User: How can a nanobody grip a site that mixes greasy side chains, charged groups and exposed backbone? The target is a DUF192 domain-containing protein from Undibacterium.

Target: MPNHLFTKLLVLSCSAIYAHIAIATEPSLKRQQFQIGTNIIDAELALTAEERQRGLMFRESLGENQGMMFQFAHADHYCMWMKNTLIPLSIAFIDEQGKIINIEEMKAHSEETTCAKNKARYALEMNTGWYQQRQIEPGQHIHGLPLDSNKQ

Starting nanobody: DVQLVESGGGSVQAGGSLRLSCAASGRTSGIIGSAWFRQAPGKEREFVVAIRWSDGSTSYADSVKGRFTISVDNAKDTVYLQMNSLKPEDTAVYYCAAPRMIGRWSRLYQYWGLGTQVTVSS

Predicted starting complex, target first:
């Protein structure tokens, strides 16, 4: 086997090495800041079908105020699940006007679905408990929308 | 890559019963629930009933509560709609619909069958 030294490092530090390798091999996503009340969010944008399908799969961590903003091509009743998703997440489904429809907690690896309760144009995934800890509730608005992307 | 095929439609006198089936085929992994919709001539498609496969929870339109019953056979990837006490206003094309998860997400009703005709004579 070539690179036995590299293999030893992978065996000794599987979580950190995988996270680093995944970041190095993943396409770089655009990022944008968003705001809910006084809370600042730094989110990657999932703008294409492929980016939305991948989501936060295989990520081993997020920074405290980091997340992912999904933009769907049309407003509709979307469902999400946590297949291949290694960390627990909180999700807010967001309508075309930037209003939060519903907020849900999702367990890592779960194949139970979590759905928007009304037509959503966006979904914002954050670390588990992020919305609850900041007392963010349905009906509040997220600032930084609409996004300036036409990509599918 | 998912096909939904309805069957069991037909003509029946008011007060009669019919049983519809919706068979899913193809890549059926990731189907998490099913629903029935119906469309009468000149009207918009309307919701009838839904079932979540994971826990069996159901939601019925008010117009069919107590008369219609949805059930699922997970082993056959088939959903049934038992329609009792049929009325002329139940006359419609009945459509089966289902989501299928692709990666992290799905539309709630991404796949639709071609429909089956139900006609209820007075």
């Amino acid at each position: 086997m070539p690179n036995h030294l590299f293999t030893k490092l992978l065996v000794l530090s599987c979580s950190a090495i995988y996270a680093h390798i995944a970041i190095a091999t993943e396409p770089s996503l655009k990022r944008q800041q968003f705001q809910i009340g006084t809370n600042i969010i730094d989110a990657e944008l999932a703008l294409t079908a492929e980016e939305r399908q991948r989501g936060l799969m295989f990520r081993e961590s997020l920074g405290e105020n980091q997340g992912m903003m999904f933009q769907f091509a049309h407003a509709d009743h979307y469902c999400m699940w946590m297949k291949n998703t290694l960390i627990p997440l909180s999700i807010a489904f967001i309508d075309e006007q930037g209003k939060i429809i519903n907020i849900e907690e999702m367990k890592a690896h779960s194949e139970e679905t979590t759905c928007a309760k009304n037509k959503a144009r966006y979904a914002l995934e954050m670390n588990t408990g992020w919305y609850q800890q900041r007392q963010i509730e349905p009906g509040q608005h997220i600032h930084g929308l609409p996004l300036d992307s036409n990509k599918q | 890559d998912v096909q939904l095929v309805e069957s069991g439609g037909g003509s029946v006198q008011a007060g009669g019963s019919l049983r519809l089936s919706c068979a899913a085929s193809g890549r059926t992994s990731g189907i998490i629930g099913s629903a029935w919709f119906r469309q009468a001539p000149g009207k918009e498609r309307e919701f009838v009933v839904a079932i979540r496969w994971s826990d069996g929870s159901t939601s019925y339109a008010d117009s069919v509560k107590g008369r219609f019953t949805i059930s699922v056979d997970n082993a056959k990837d088939t959903v049934y709609l038992q329609m009792n006490s049929l009325k002329p206003e139940d006359t419609a094309v009945y459509y089966c619909a289902a989501p299928r998860m692709i990666g992290r997400w799905s539309r709630l009703y991404q796949y639709w069958g071609l429909g089956t005709q139900v006609t209820v004579s007075s």

Expert: It has to cover nonpolar surface while satisfying the polar groups it buries. Here CDR3 makes most of the contacts. Numbering runs sequentially along each chain, and all mutations are in the nanobody. The structures and binding effects are computed rather than measured, so they may be mistaken.

User: What does P99L do in CDR3?

Expert: It gives a predicted gain and becomes the working design. Pro99 has no steady contact, while leucine grazes the target's Thr113. The backbone of binder residues 103 to 105 also gains hydrogen bonds to the target's Gln53, so removing proline's constraint may help the loop settle.

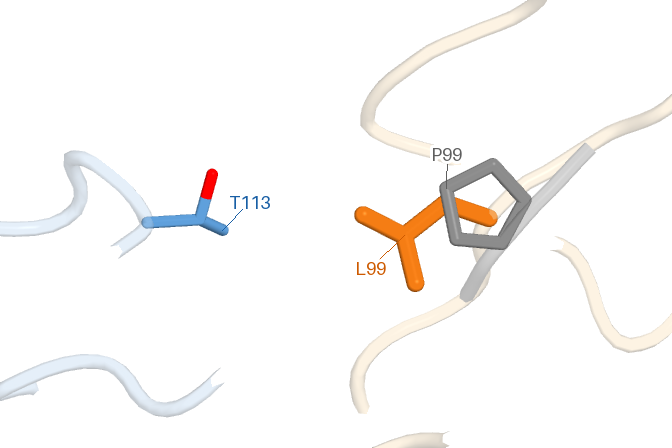
P99L beside Thr113, with the old side chain gray, the new one orange and target residues blue. Throughout, dashed lines are the polar contacts of just the one model drawn; only those that persist from model to model count as bonds in the text.

User: What about I102H, G103L and R104N together?

Expert: The predicted loss is large, with no reliable placement of the nanobody. Previously, Ile102 brushes the target's Gln53, Gly103 bonds through its backbone to Gln53 and Trp81, and Arg104 forms a salt bridge with the target's Glu125. Asparagine lacks that charge and reach, though any of these mutations could contribute.

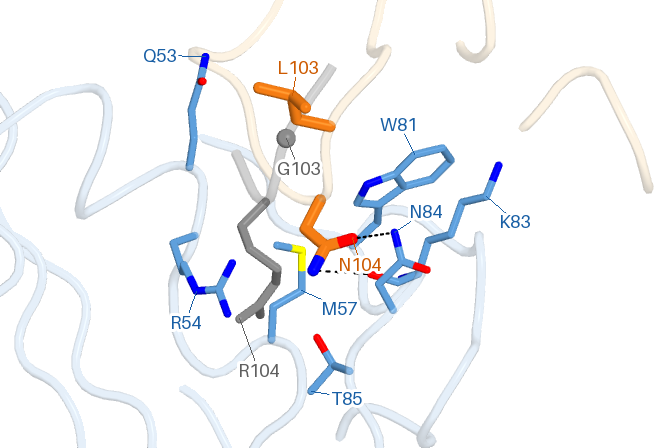
R104N and G103L near target residues Gln53, Met57 and Trp81.

User: And W105N?

Expert: This also brings a large predicted loss and leaves the binding geometry uncertain. Trp105 lies against the target's Arg52, Gln53, Phe72, Tyr78 and Met80. Small, polar asparagine probably cannot cover that largely nonpolar surface.

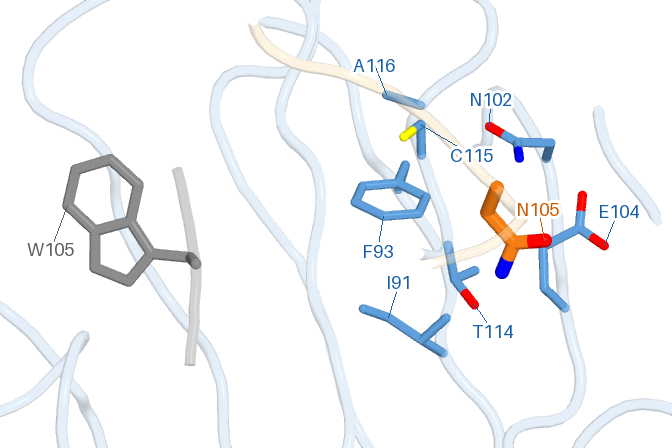
W105N overlaid on the working design's pose, with target residues including Ile91 and Phe93.

User: How does G103H with W105Q fare?

Expert: The pair suffers a large predicted loss, and no dependable pose emerges. Glutamine again replaces the tryptophan rings with a polar group, while histidine adds bulk where Gly103 approaches the target's Gln53 and Trp81. Their effects cannot be separated.

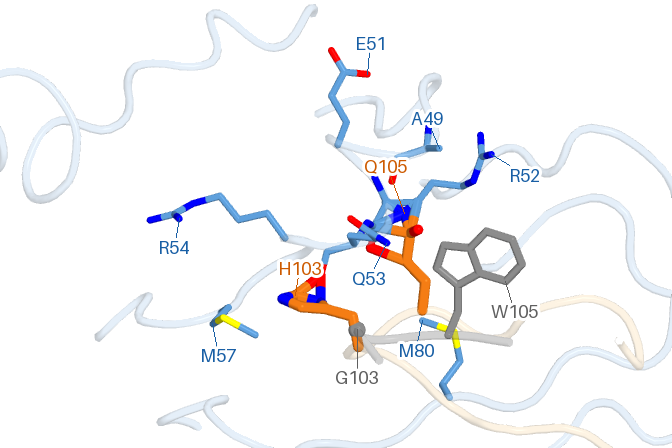
W105Q and G103H near target residues Arg52, Gln53 and Met80.

User: What happens with I32V in CDR1 plus R107P?

Expert: A predicted gain carries both into the working design. Val32 touches the target's Trp81 as isoleucine does. Pro107 keeps arginine's contact with the target's Tyr78 but gives up Asp76. Elsewhere, Leu99 and Met101 pick up the target's Cys79 and Thr113, respectively, while Gly103 loses its bond to Gln53. Proline may steady the loop, but neither mutation is isolated.

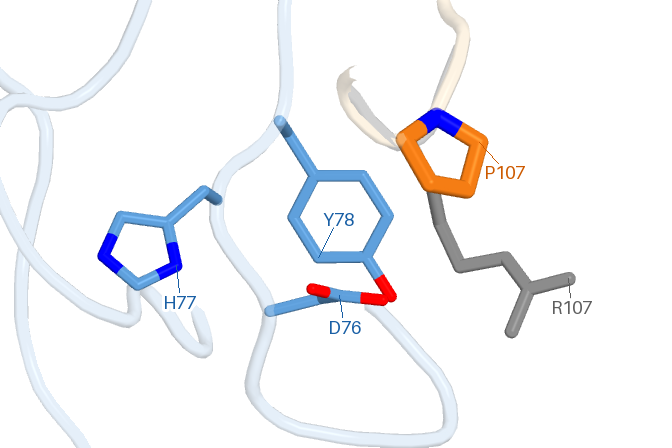
R107P beside target residues Asp76, His77 and Tyr78.

User: What about G33T, W105F and Q110A?

Expert: Together they yield a predicted gain, and all join the working design. Positions 33 and 110 have no steady target contact before or after. Phe105 retains tryptophan's contacts with a pocket formed by the target's Phe70, Phe72, Met80, Ile91, Phe93 and Ala123, but loses others, including hydrogen bonds to Arg52 and Gln53. A plain ring may suit this greasy pocket, although the other mutations could help by shaping the loops.

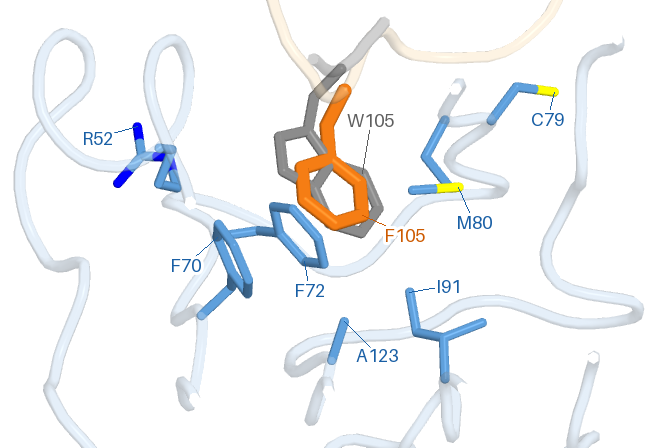
W105F among target residues including Phe70, Phe72, Met80 and Ile91.

User: How do V32L, M101V and R104V affect it?

Expert: They cause a large predicted loss, without a trustworthy pose. Val32 and Met101 normally touch the target's Trp81, with methionine also reaching Cys79, Met80 and Thr113. Short, branched valine may not span that surface, and at 104 it cannot pair with the target's Glu125.

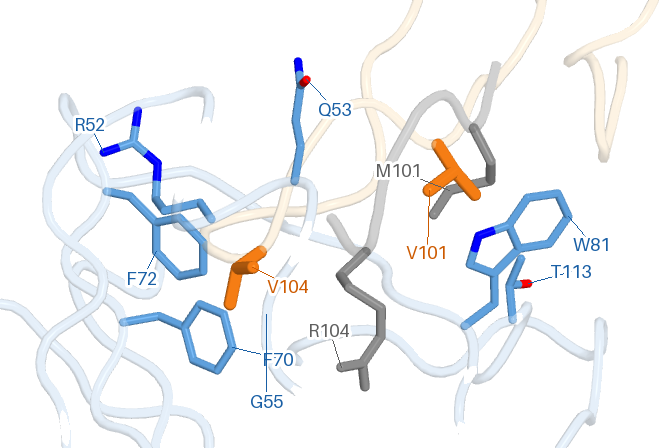
R104V and M101V overlaid on the working design's pose, with target residues including Gln53, Trp81 and Thr113.

User: And F105L alone?

Expert: Predicted binding is about unchanged, and the working design keeps phenylalanine. Leucine holds the target's Phe70, Phe72 and Met80, trading Ile91, Phe93 and Ala123 for Arg52 and Tyr78. Backbone bonds to the target's Gln53 return and may compensate. An aromatic ring therefore seems optional.

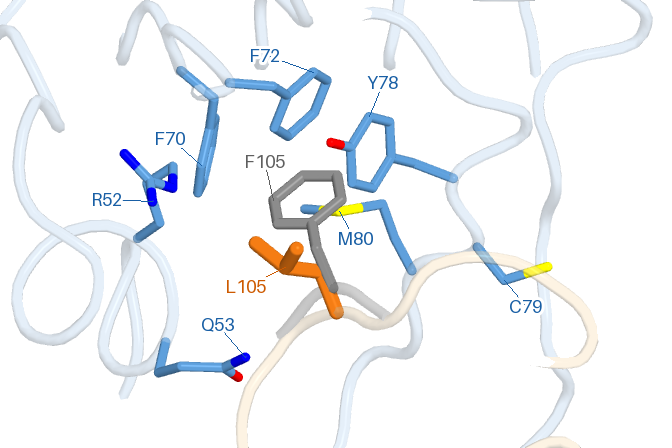
F105L with target residues including Arg52, Phe70, Phe72 and Met80.

User: What do G30I, F105W and P107K do?

Expert: The result is a large predicted loss. Position 30 makes no steady contact either way, tryptophan regains its broader contacts and hydrogen bonds, and Lys107 touches the target's Tyr78 as proline does. Met101 loses the target's Thr113, but the contacts hardly explain such a drop.

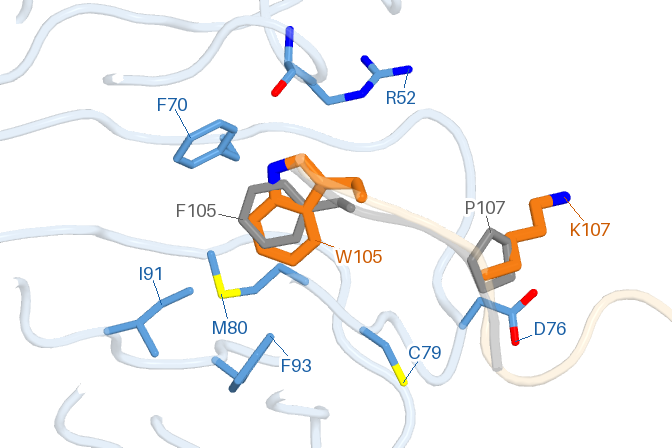
F105W and P107K with target residues including Arg52, Phe70 and Asp76.

User: What about R52K in CDR2, with G103F and S106G?

Expert: The prediction is a large loss. The binder's Lys52 preserves the salt bridge to the target's Glu112. Positions 103 and 106 keep their backbone bonds to the target's Trp81 and Cys79, and Phe103 adds contact with Gln53. However, Arg104 loses some bonds to the target's Gln53 and Trp81 while gaining one to Thr85, and Pro107 leaves Tyr78. Added bulk at 103 or flexibility at 106 may shift the loop.

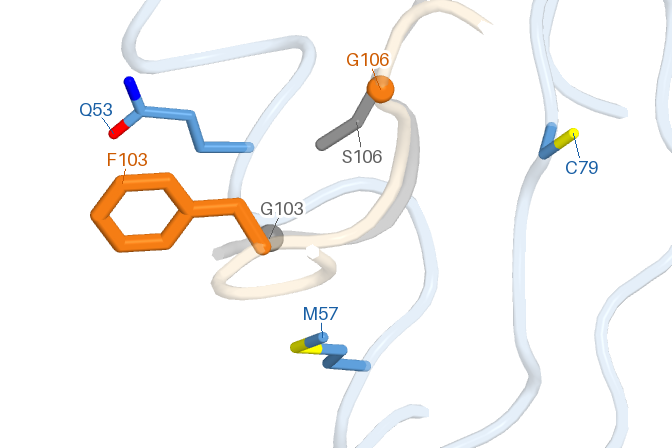
G103F and S106G near target residues Gln53, Met57 and Cys79.

User: And I102P, R104Q and S106D?

Expert: A large predicted loss follows, with the pose unresolved. Glutamine removes the charge facing the target's Glu125. Proline may bend the loop near the target's Gln53, and aspartate introduces charge where Ser106 pairs with the target's Cys79 backbone. No single cause is established.

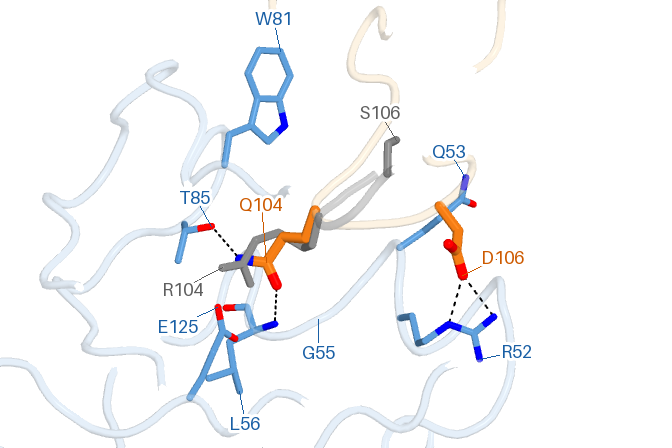
R104Q and S106D with target residues including Gln53, Trp81 and Glu125.

User: How does I102V with P107F compare?

Expert: It shows a large predicted loss. The light contact at 102 moves from the target's Gln53 to Trp81, and Phe107 adds the target's His74 and Asp76 to Tyr78. The contacts don't explain the loss, though proline's rigidity may be missed.

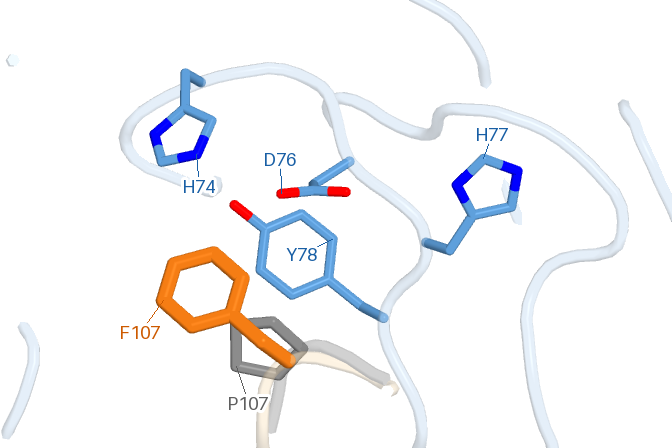
P107F beside target residues His74, Asp76, His77 and Tyr78.

User: What about I102V with F105W and P107K?

Expert: This mutant has a predicted loss, though a milder one. Val102 again grazes the target's Trp81, Trp105 bonds to the target's Arg52 and Gln53, and Lys107 forms a salt bridge with Asp76. These added bonds leave the loss unexplained, but proline is again absent.

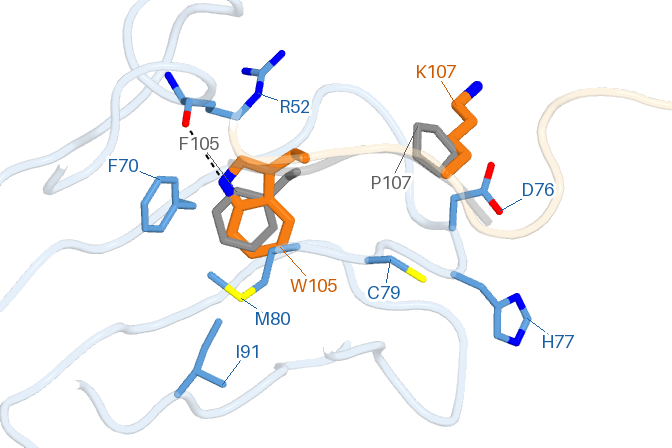
F105W and P107K with target residues including Arg52, Asp76 and Met80.

User: What comes of L99F, G103R and F105V?

Expert: They produce a large predicted loss and no credible docking arrangement. Phenylalanine may crowd Leu99's place against the target's Cys79 and Thr113, arginine may not fit beside its Trp81, and valine may underfill the pocket. Any could be responsible.

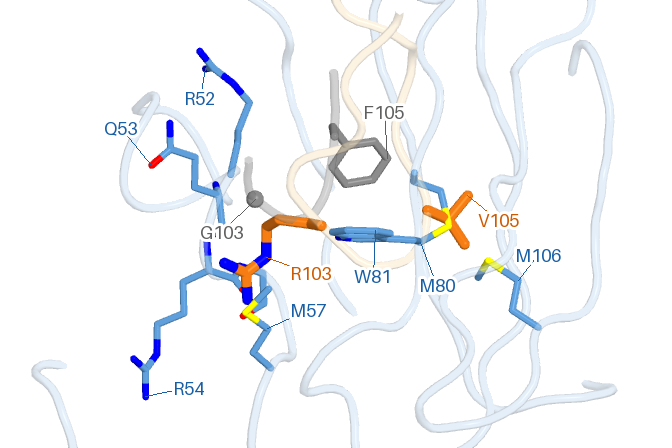
F105V and G103R overlaid on the working design's pose, with target residues including Gln53, Met80 and Trp81.

User: And I102V alone?

Expert: There is essentially no predicted change, so Ile102 stays. Either side chain only skims the target's Gln53. This suggests that P107F drives the loss when paired with I102V.

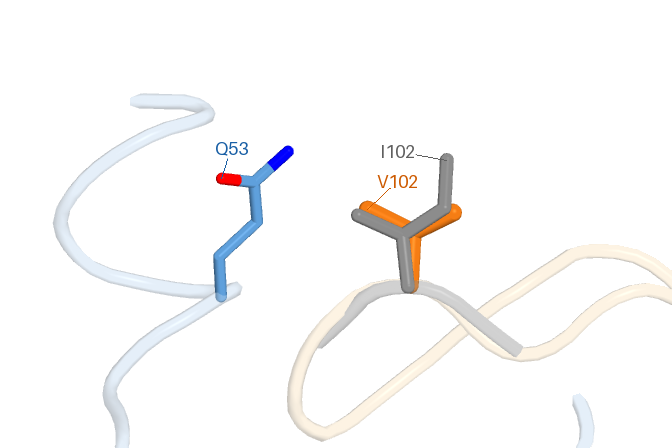
I102V beside the target's Gln53.

User: Which design comes out best?

Expert: The working design, carrying I32V, G33T, P99L, W105F, R107P and Q110A. It shows a large predicted gain over the start, with moderate confidence in the modelled interface.

Its sequence: DVQLVESGGGSVQAGGSLRLSCAASGRTSGIVTSAWFRQAPGKEREFVVAIRWSDGSTSYADSVKGRFTISVDNAKDTVYLQMNSLKPEDTAVYYCAALRMIGRFSPLYAYWGLGTQVTVSS

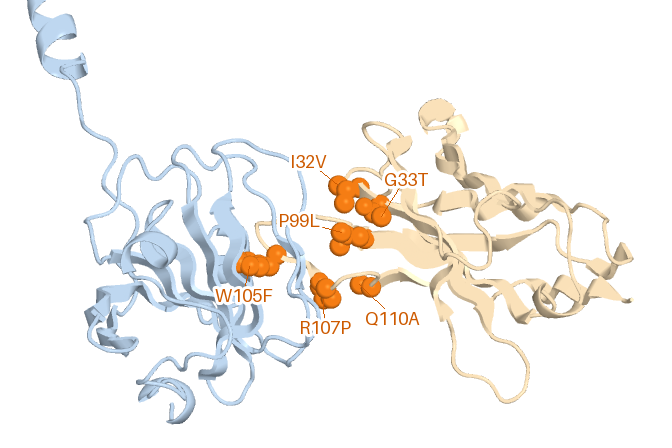
The whole complex, with the target pale blue, the nanobody pale orange and side chains differing from the start as orange spheres.

User: What does this target want from a binder?

Expert: The predictions favor a CDR3 with a substantial nonpolar side chain at 105, phenylalanine or leucine, in the pocket around the target's Phe70, Phe72 and Met80. They favor Leu99 near the target's Cys79 and Thr113, and probably Pro107 against Tyr78. Position 102 accepts isoleucine or valine.

The best design also uses Arg104 to reach the target's Glu125, Val32 and Met101 to cover its Trp81, and the binder's Arg52 to pair with Glu112. The backbones of Gly103, Ser106 and Leu108 bond to the target's Trp81, Cys79 and His77, respectively.

The predictions argue against a small polar residue at 105. Bulk at 103, loss of Arg104's charge and replacement of Pro107 also look unfavorable, though those appear only in combined mutants. Extra contacts alone do not ensure a predicted gain.